# Substitutions in a nanobody modelled against RecX

The starting design is a nanobody (VHH) set against a largely helical surface of the regulatory protein RecX from Cyclobacteriaceae.

Target sequence: MSLPEKENLGQMASLESLPSEVWNRAASFCAYQERCELEVRAKLQELEVPDALIGSVLERLAEEGFLDERRFVESFVRGRFSIKKWGRVRIRQELKLRGISDELILFGMELIEDEVYQEVLNGLADRKWAATREANPFIKKAKLQRFLLFRGFETDLIRETMERLSRQPS

Starting nanobody: QVQLQESGGGLVQPGGSLRLSCAASGSVSSILAMGWYRQPPGKQREWVATITSDGKTNYADSVKGRFAISRDNAKNTVYLQMNDLKPEDTAVYYCNALTSAGVSWGQGTQVTVSS

Computed backbone of the complex, before any changes:
Amino acid sequence: MSLPEKENLGQMASLESLPSEVWNRAASFCAYQERCELEVRAKLQELEVPDALIGSVLERLAEEGFLDERRFVESFVRGRFSIKKWGRVRIRQELKLRGISDELILFGMELIEDEVYQEVLNGLADRKWAATREANPFIKKAKLQRFLLFRGFETDLIRETMERLSRQPS
Amino acid sequence: QVQLQESGGGLVQPGGSLRLSCAASGSVSSILAMGWYRQPPGKQREWVATITSDGKTNYADSVKGRFAISRDNAKNTVYLQMNDLKPEDTAVYYCNALTSAGVSWGQGTQVTVSS
Repeated sequence: MSLPEKENLGQMASLESLPSEVWNRAASFCAYQERCELEVRAKLQELEVPDALIGSVLERLAEEGFLDERRFVESFVRGRFSIKKWGRVRIRQELKLRGISDELILFGMELIEDEVYQEVLNGLADRKWAATREANPFIKKAKLQRFLLFRGFETDLIRETMERLSRQPS
Repeated sequence: QVQLQESGGGLVQPGGSLRLSCAASGSVSSILAMGWYRQPPGKQREWVATITSDGKTNYADSVKGRFAISRDNAKNTVYLQMNDLKPEDTAVYYCNALTSAGVSWGQGTQVTVSS
């Protein structure tokens, strides 16, 4: 069996020195839910994997399909947009915090169809507007704006939405 | 749960420097990353810098070379050193922290760069 390949030698030594229980827990952590590299690195530190070995373990997890940041981004974007109804600004900010590359963030943003995005924004805005019991129209607009900004929708789209609702005094 | 408190904001002249601090308390051992964000007057909140638990840093293009993020693990505090400040750096600066439970935000500290 050949050991002279630099990459194979390092990876084999890393895997052979790692207790199987530690490997099984790391793999299970990834299998339970899509993870970004930052989360898996923190899990390996929690499992007391020596810092010198963490890179090799991450590489092996990726090779075996447990860790895939493109898959993580797809799952994250779909979950936060479709379930939590977050806007693109908030989703992008959260991906930045997780160390996701700009290229993968762009990939993630392209998963959201513009028409569907507008429908979600309009629905949230209509419901918030109708539910806001506020006699002062400037305060009512401010509450809607704050709500939509917190959810991470773009300021230009929020402005357009508020103008539409102001013209529909039902 | 993680609680965050920013400090160090203030009024400074263009070209000046400030150092912001973000002290974390609570479940601090679960923190995966911390970041600085800012909200300029009348604009959307924008990302400034991130430091991960393994010490990697990243910066927005608008602040590269002028700002530096660092962490003191013994104090559970993240810093943002801001040099060569410009009027466009005027904003409320927010610290946040990522845990497995999600993101926690501080209340913000005002930075005003004015001649």

All structures and binding effects here are computed, and only experiments could confirm them. Numbering is sequential along each chain, not by an antibody scheme. Target residues are labelled RecX; all others belong to the nanobody.

In CDR1, Leu32 rests on RecX Leu38 and Glu39. In CDR2, Thr52 meets RecX Leu38, while Asp54 and Lys56 lie near RecX Arg41. Thr50 and the CDR3 residues Asn96, Leu98 and Val103 gather around RecX Leu97. The framework also participates, through Tyr37, Gln44, Arg45 and Trp47. Each variant is made from, and compared with, the best design so far, called the incumbent.

## p.Asp54Ser

Asp54 packs against RecX Arg41 and forms a salt bridge with it. In the model, binding falls sharply with serine in its place. No reliable pose emerges, so new contacts cannot be described. Serine is short and uncharged, and losing the ion pair is the likely cost. The starting design remains the incumbent.

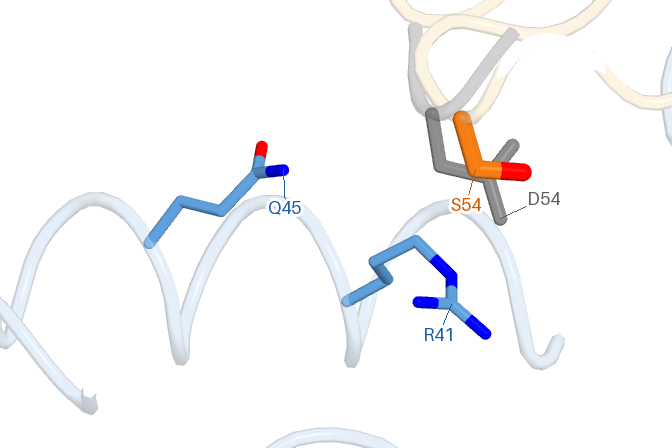
p.Asp54Ser beside RecX Arg41 and Gln45, with the old side chain gray, the new one orange and target residues blue. Each close-up shows one of several predicted models, with close polar atoms joined by dashes; a bond that most other predictions lack is treated as absent in the text.

## p.Leu32Gly

Leu32 lies against RecX Leu38 and Glu39. Replacing it with glycine is predicted to help binding, and this variant becomes the incumbent.

The pose shifts, leaving Gly32 only grazing RecX Leu38, Arg41, Ala42 and Gln45. The backbones of Ser29 and Ile31 now hydrogen-bond to RecX Gln45, and Tyr37 bonds to the backbone of RecX Leu97, although Thr50 loses its contact with that leucine. Removing the side chain probably lets CDR1 settle closer to the helix, where its main chain can do the work.

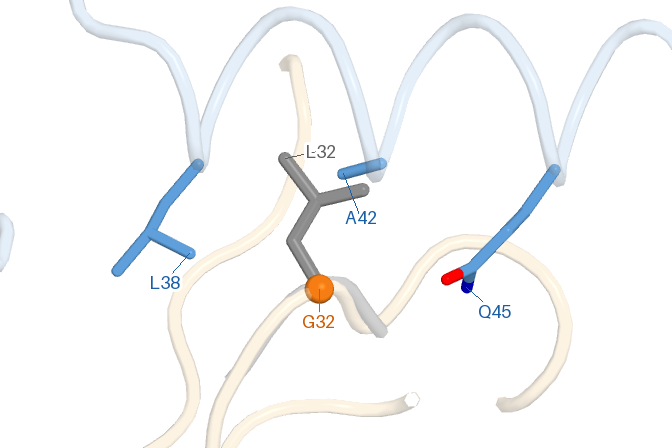
p.Leu32Gly near RecX Leu38, Ala42 and Gln45, with the old binder laid onto the new pose.

## p.Thr99Asn

Thr99, in CDR3, only brushes RecX Glu39 and Ala42. The asparagine variant is expected to bind worse and is set aside.

Asn99 keeps those light contacts. Elsewhere, Ser30 gains contact with RecX Glu46 and Ala33 with RecX Leu38, but Ser29 loses its hydrogen bond and Leu98 leaves RecX Arg98. Threonine may matter chiefly for shaping the loop.

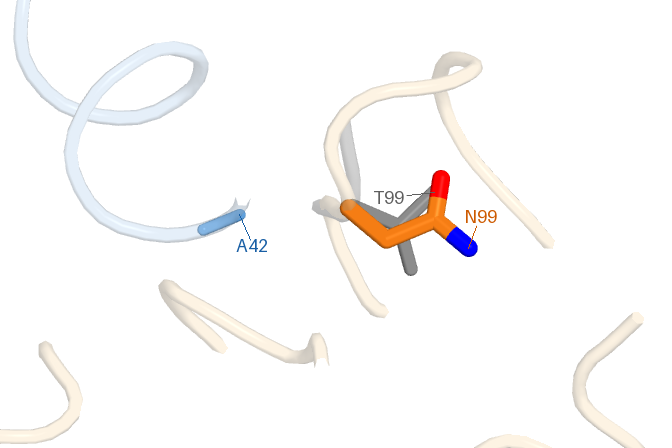
p.Thr99Asn beside RecX Ala42.

## p.Ala33Thr

Ala33, in CDR1, makes glancing contact with RecX Leu38. Threonine here appears neutral for predicted binding, so the incumbent stands.

Thr33 has no persistent target contact. The CDR1 bonds to RecX Gln45 disappear, as does the Tyr37 bond to RecX Gln93. In exchange, Ser30 meets RecX Glu46, Val103 meets RecX Arg98, and Trp105 hydrogen-bonds to RecX Glu94. Gains and losses plausibly cancel.

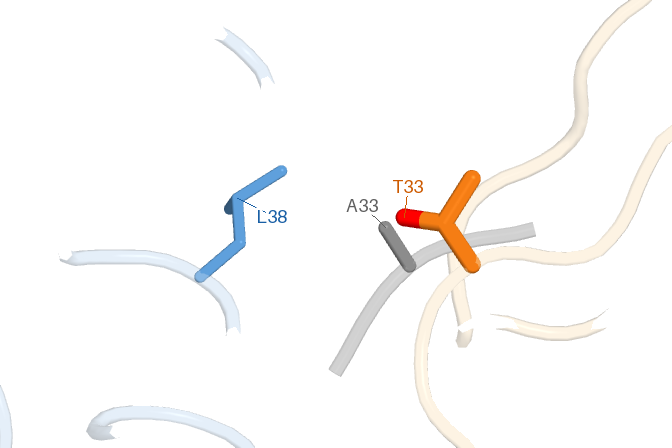
p.Ala33Thr beside RecX Leu38.

## p.Ser100Arg

Ser100, in CDR3, nestles against RecX Phe29, Ala42 and Lys43 and hydrogen-bonds to RecX Glu46. Arginine is predicted to be strongly affinity-reducing and is not kept.

Arg100 forms a salt bridge with RecX Glu46, but also brings positive charge close to RecX Lys43, and the CDR1 bonds to RecX Gln45 are lost. Repulsion and bulk probably outweigh the new ion pair. A charged side chain has to suit all its neighbours.

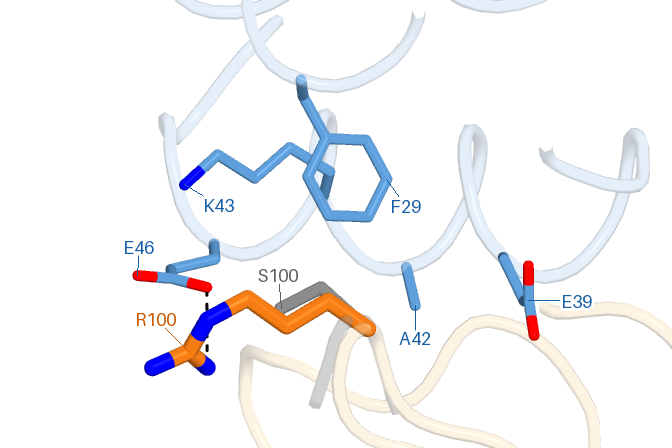
p.Ser100Arg among RecX Phe29, Glu39, Ala42, Lys43 and Glu46.

## p.Asp54Ser on the Gly32 background

In the incumbent's shifted pose, Asp54 still pairs with RecX Arg41. Modelled binding moves downward with serine, and aspartate stays.

This time a pose is obtained, with Ser54 scarcely reaching the arginine. A penalty on both backgrounds supports the inference that the salt bridge contributes.

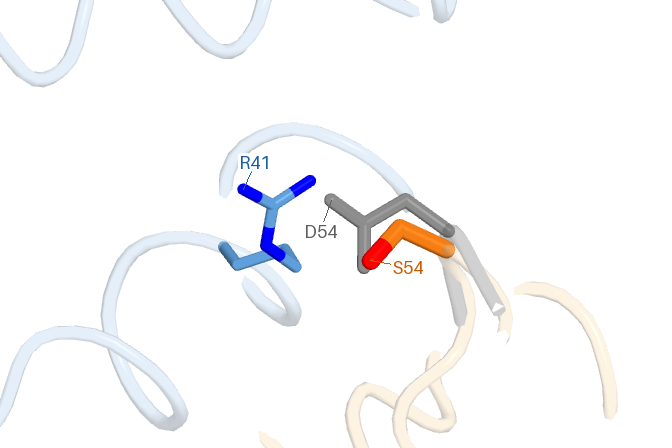
p.Asp54Ser on the Gly32 background, beside RecX Arg41.

## p.Ser53Asn

Ser53, in CDR2, hydrogen-bonds to RecX Gln45. Asparagine is computed to hinder binding and is dropped.

Asn53 keeps a bond to that glutamine and packs against both it and RecX Arg41, yet Ser29 and Ile31 lose their backbone bonds. The larger side chain may crowd a partner that CDR1 and CDR2 share.

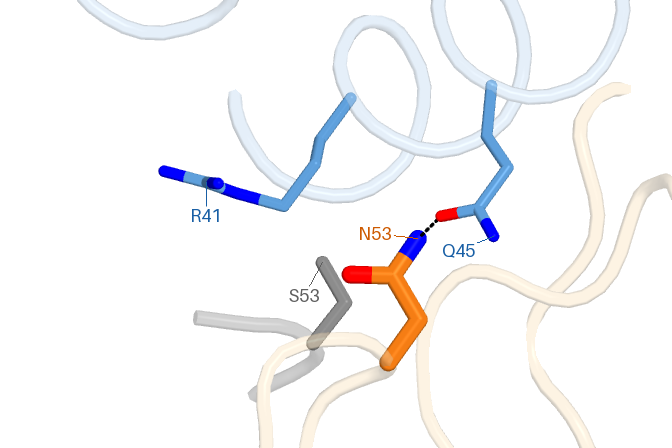
p.Ser53Asn beside RecX Arg41 and Gln45.

## p.Leu98Trp

Leu98 sits between RecX Leu38 and Glu39 on one side and RecX Leu97 and Arg98 on the other. The tryptophan variant is predicted to bind far worse, so leucine is retained.

The model finds no dependable pose. A rigid indole is probably too large for a space that leucine already spans.

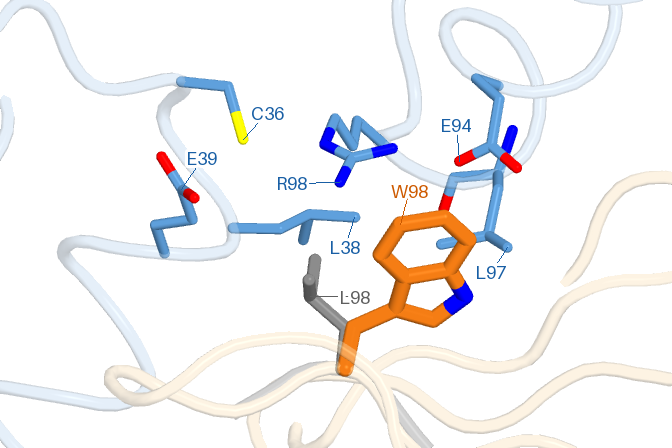
p.Leu98Trp laid onto the earlier design's pose, among RecX Cys36, Leu38, Glu39, Glu94, Leu97 and Arg98.

## p.Thr99Ile

Thr99 lightly touches RecX Glu39 and Ala42. Isoleucine appears to compromise predicted binding severely and is discarded.

Ile99 only skims RecX Ala42. Ser30 reaches RecX Glu46, but the CDR1 bonds to RecX Gln45 are lost and, as with asparagine, Leu98 leaves RecX Arg98. Isoleucine preserves threonine's branching and asparagine its polarity, so the loop may need both features in a small side chain.

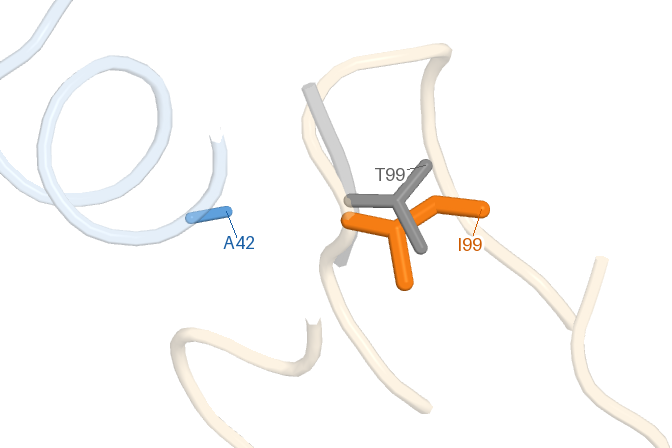
p.Thr99Ile beside RecX Ala42.

## p.Val103Ile

Val103 rests on RecX Leu97. The model classes isoleucine here as affinity-reducing, and the incumbent is unchanged.

Ile103 keeps that contact and adds RecX Arg98. The contacts do not explain the decline, though the space may be too tight for an extra carbon.

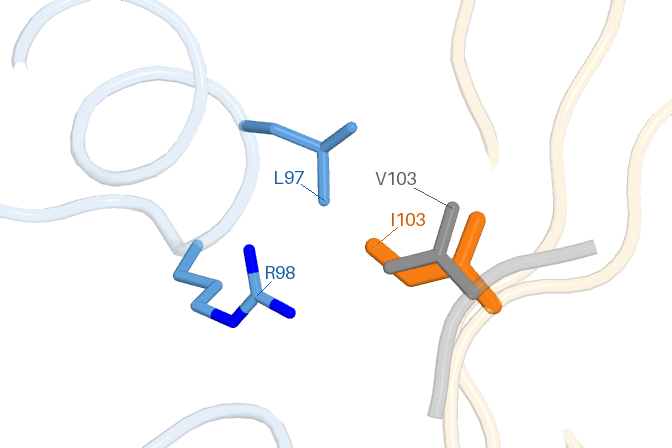
p.Val103Ile beside RecX Leu97 and Arg98.

## p.Ile31Val

Ile31 hydrogen-bonds to RecX Gln45 through its backbone. With valine, modelled binding moves upward, and this variant becomes the incumbent, carrying Gly32 with it.

Val31 makes the same bond, so the contacts offer no explanation. A smaller branched side chain may simply fit the loop more easily.

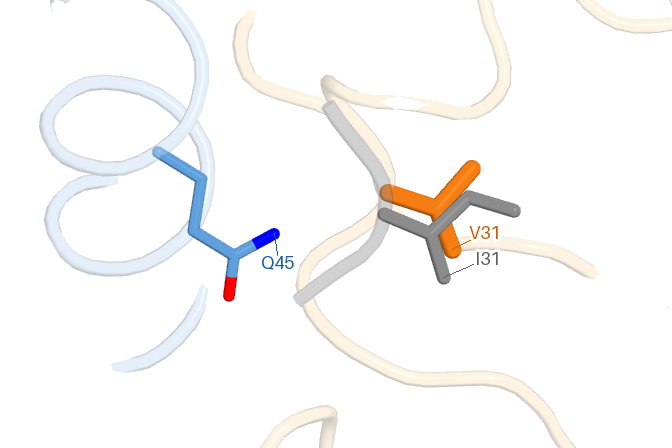
p.Ile31Val beside RecX Gln45.

## p.Val103His

Val103 still lies against RecX Leu97 in the new incumbent. Histidine is expected to hinder binding greatly and is not adopted.

His103 touches RecX Leu97 and Arg98 and hydrogen-bonds to the latter, while Ser30 meets RecX Glu46. However, CDR1 loses its bonds to RecX Gln45, and Tyr37 no longer packs on RecX Gln93. Together with isoleucine, this suggests that growth beyond valine costs more than the added contacts return.

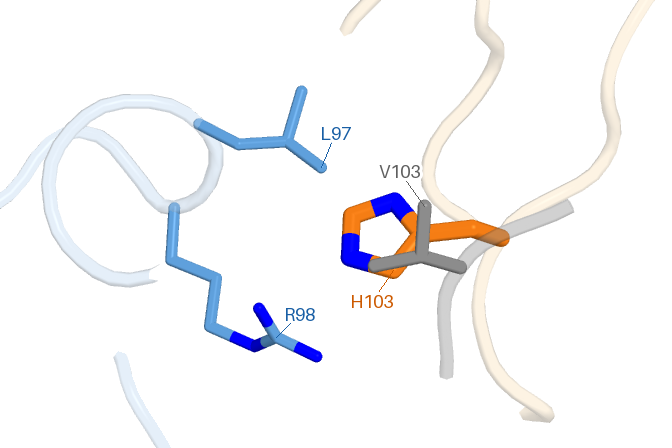
p.Val103His beside RecX Leu97 and Arg98.

## p.Gly32Lys

Gly32 makes only faint contact with RecX Leu38, Arg41, Ala42 and Gln45. The lysine variant is predicted to bind much worse, and glycine stays.

The nanobody adopts a different pose, with Lys32 forming a salt bridge to RecX Glu34 while pressing against the like-charged RecX Arg71. Presumably the close approach of CDR1 leaves no room for a long side chain, consistent with the earlier gain from removing leucine.

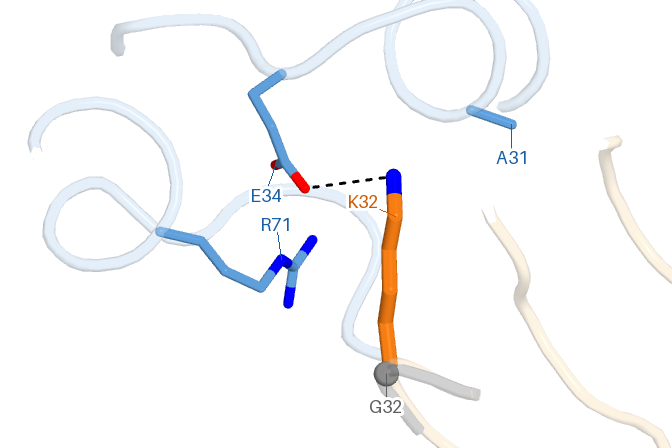
p.Gly32Lys with RecX Ala31, Glu34 and Arg71, the old binder laid onto the new pose.

## p.Ala33Ser

Ala33 sits at the edge of contact with RecX Leu38. Serine appears to compromise computed binding and is left out.

Ser33 grazes RecX Leu38 and Leu97, while Thr52 loses RecX Leu38 and CDR1 loses its bonds to RecX Gln45. Threonine also has a hydroxyl and also gave up those bonds, yet was neutral on the earlier background. The difference may be that serine brings no compensating contacts elsewhere.

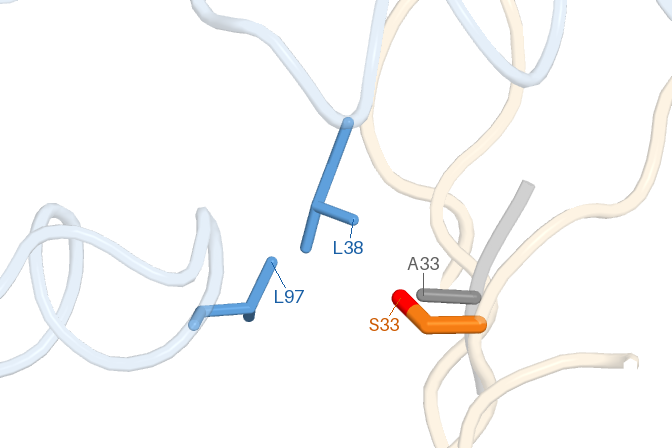
p.Ala33Ser beside RecX Leu38 and Leu97.

## p.Thr50Trp

Thr50, in CDR2, has no lasting target contact in the incumbent. Tryptophan is predicted to be strongly affinity-reducing and is not carried forward.

Trp50 reaches RecX Leu38 and Gly99, but Thr52 loses RecX Leu38, Asp54 no longer packs on RecX Arg41, and Ser29 loses its bond. Lys56 also comes near the like-charged RecX Arg41. The indole probably wedges CDR2 out of position.

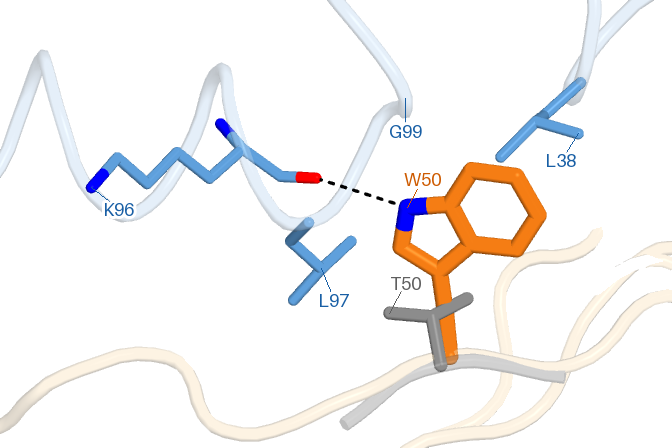
p.Thr50Trp among RecX Leu38, Lys96, Leu97 and Gly99.

## The resulting design

The best design overall combines p.Leu32Gly and p.Ile31Val. It is predicted to bind far better than the starting nanobody, with moderate confidence in the modelled interface.

Final nanobody: QVQLQESGGGLVQPGGSLRLSCAASGSVSSVGAMGWYRQPPGKQREWVATITSDGKTNYADSVKGRFAISRDNAKNTVYLQMNDLKPEDTAVYYCNALTSAGVSWGQGTQVTVSS

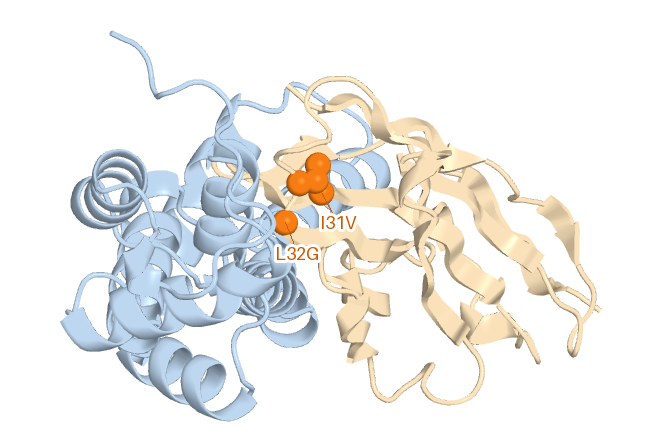
The final complex, with RecX pale blue, the nanobody pale orange and the side chains that differ from the start as orange spheres.

## What RecX wants from a binder

Along the helix bearing RecX Arg41 and Gln45, the predictions favor a close approach by small residues. Glycine at 32 and valine at 31 suit a CDR1 whose backbone bonds to RecX Gln45, a partner shared with Ser53. Position 54 is best left as aspartate, facing RecX Arg41. At 100, serine reaches RecX Glu46 without placing positive charge beside RecX Lys43.

RecX Leu38 and Leu97 call for nonpolar packing of modest size, with leucine at 98 spanning them and valine at 103 on RecX Leu97. Thr52, Asn96 and Trp105 complete this patch. Framework Tyr37 and Trp47 engage the RecX Gln93 to Leu97 stretch, and Gln44 meets RecX Val89, Leu149 and Phe153, though none of these supporting residues was varied.

The predictions also favor keeping threonine at 50 and 99 and alanine at 33, where threonine is tolerated, despite their sparse contacts. They argue against long cationic side chains at 32 and 100, large rings at 50, 98 and 103, and enlarging a residue merely to add a contact.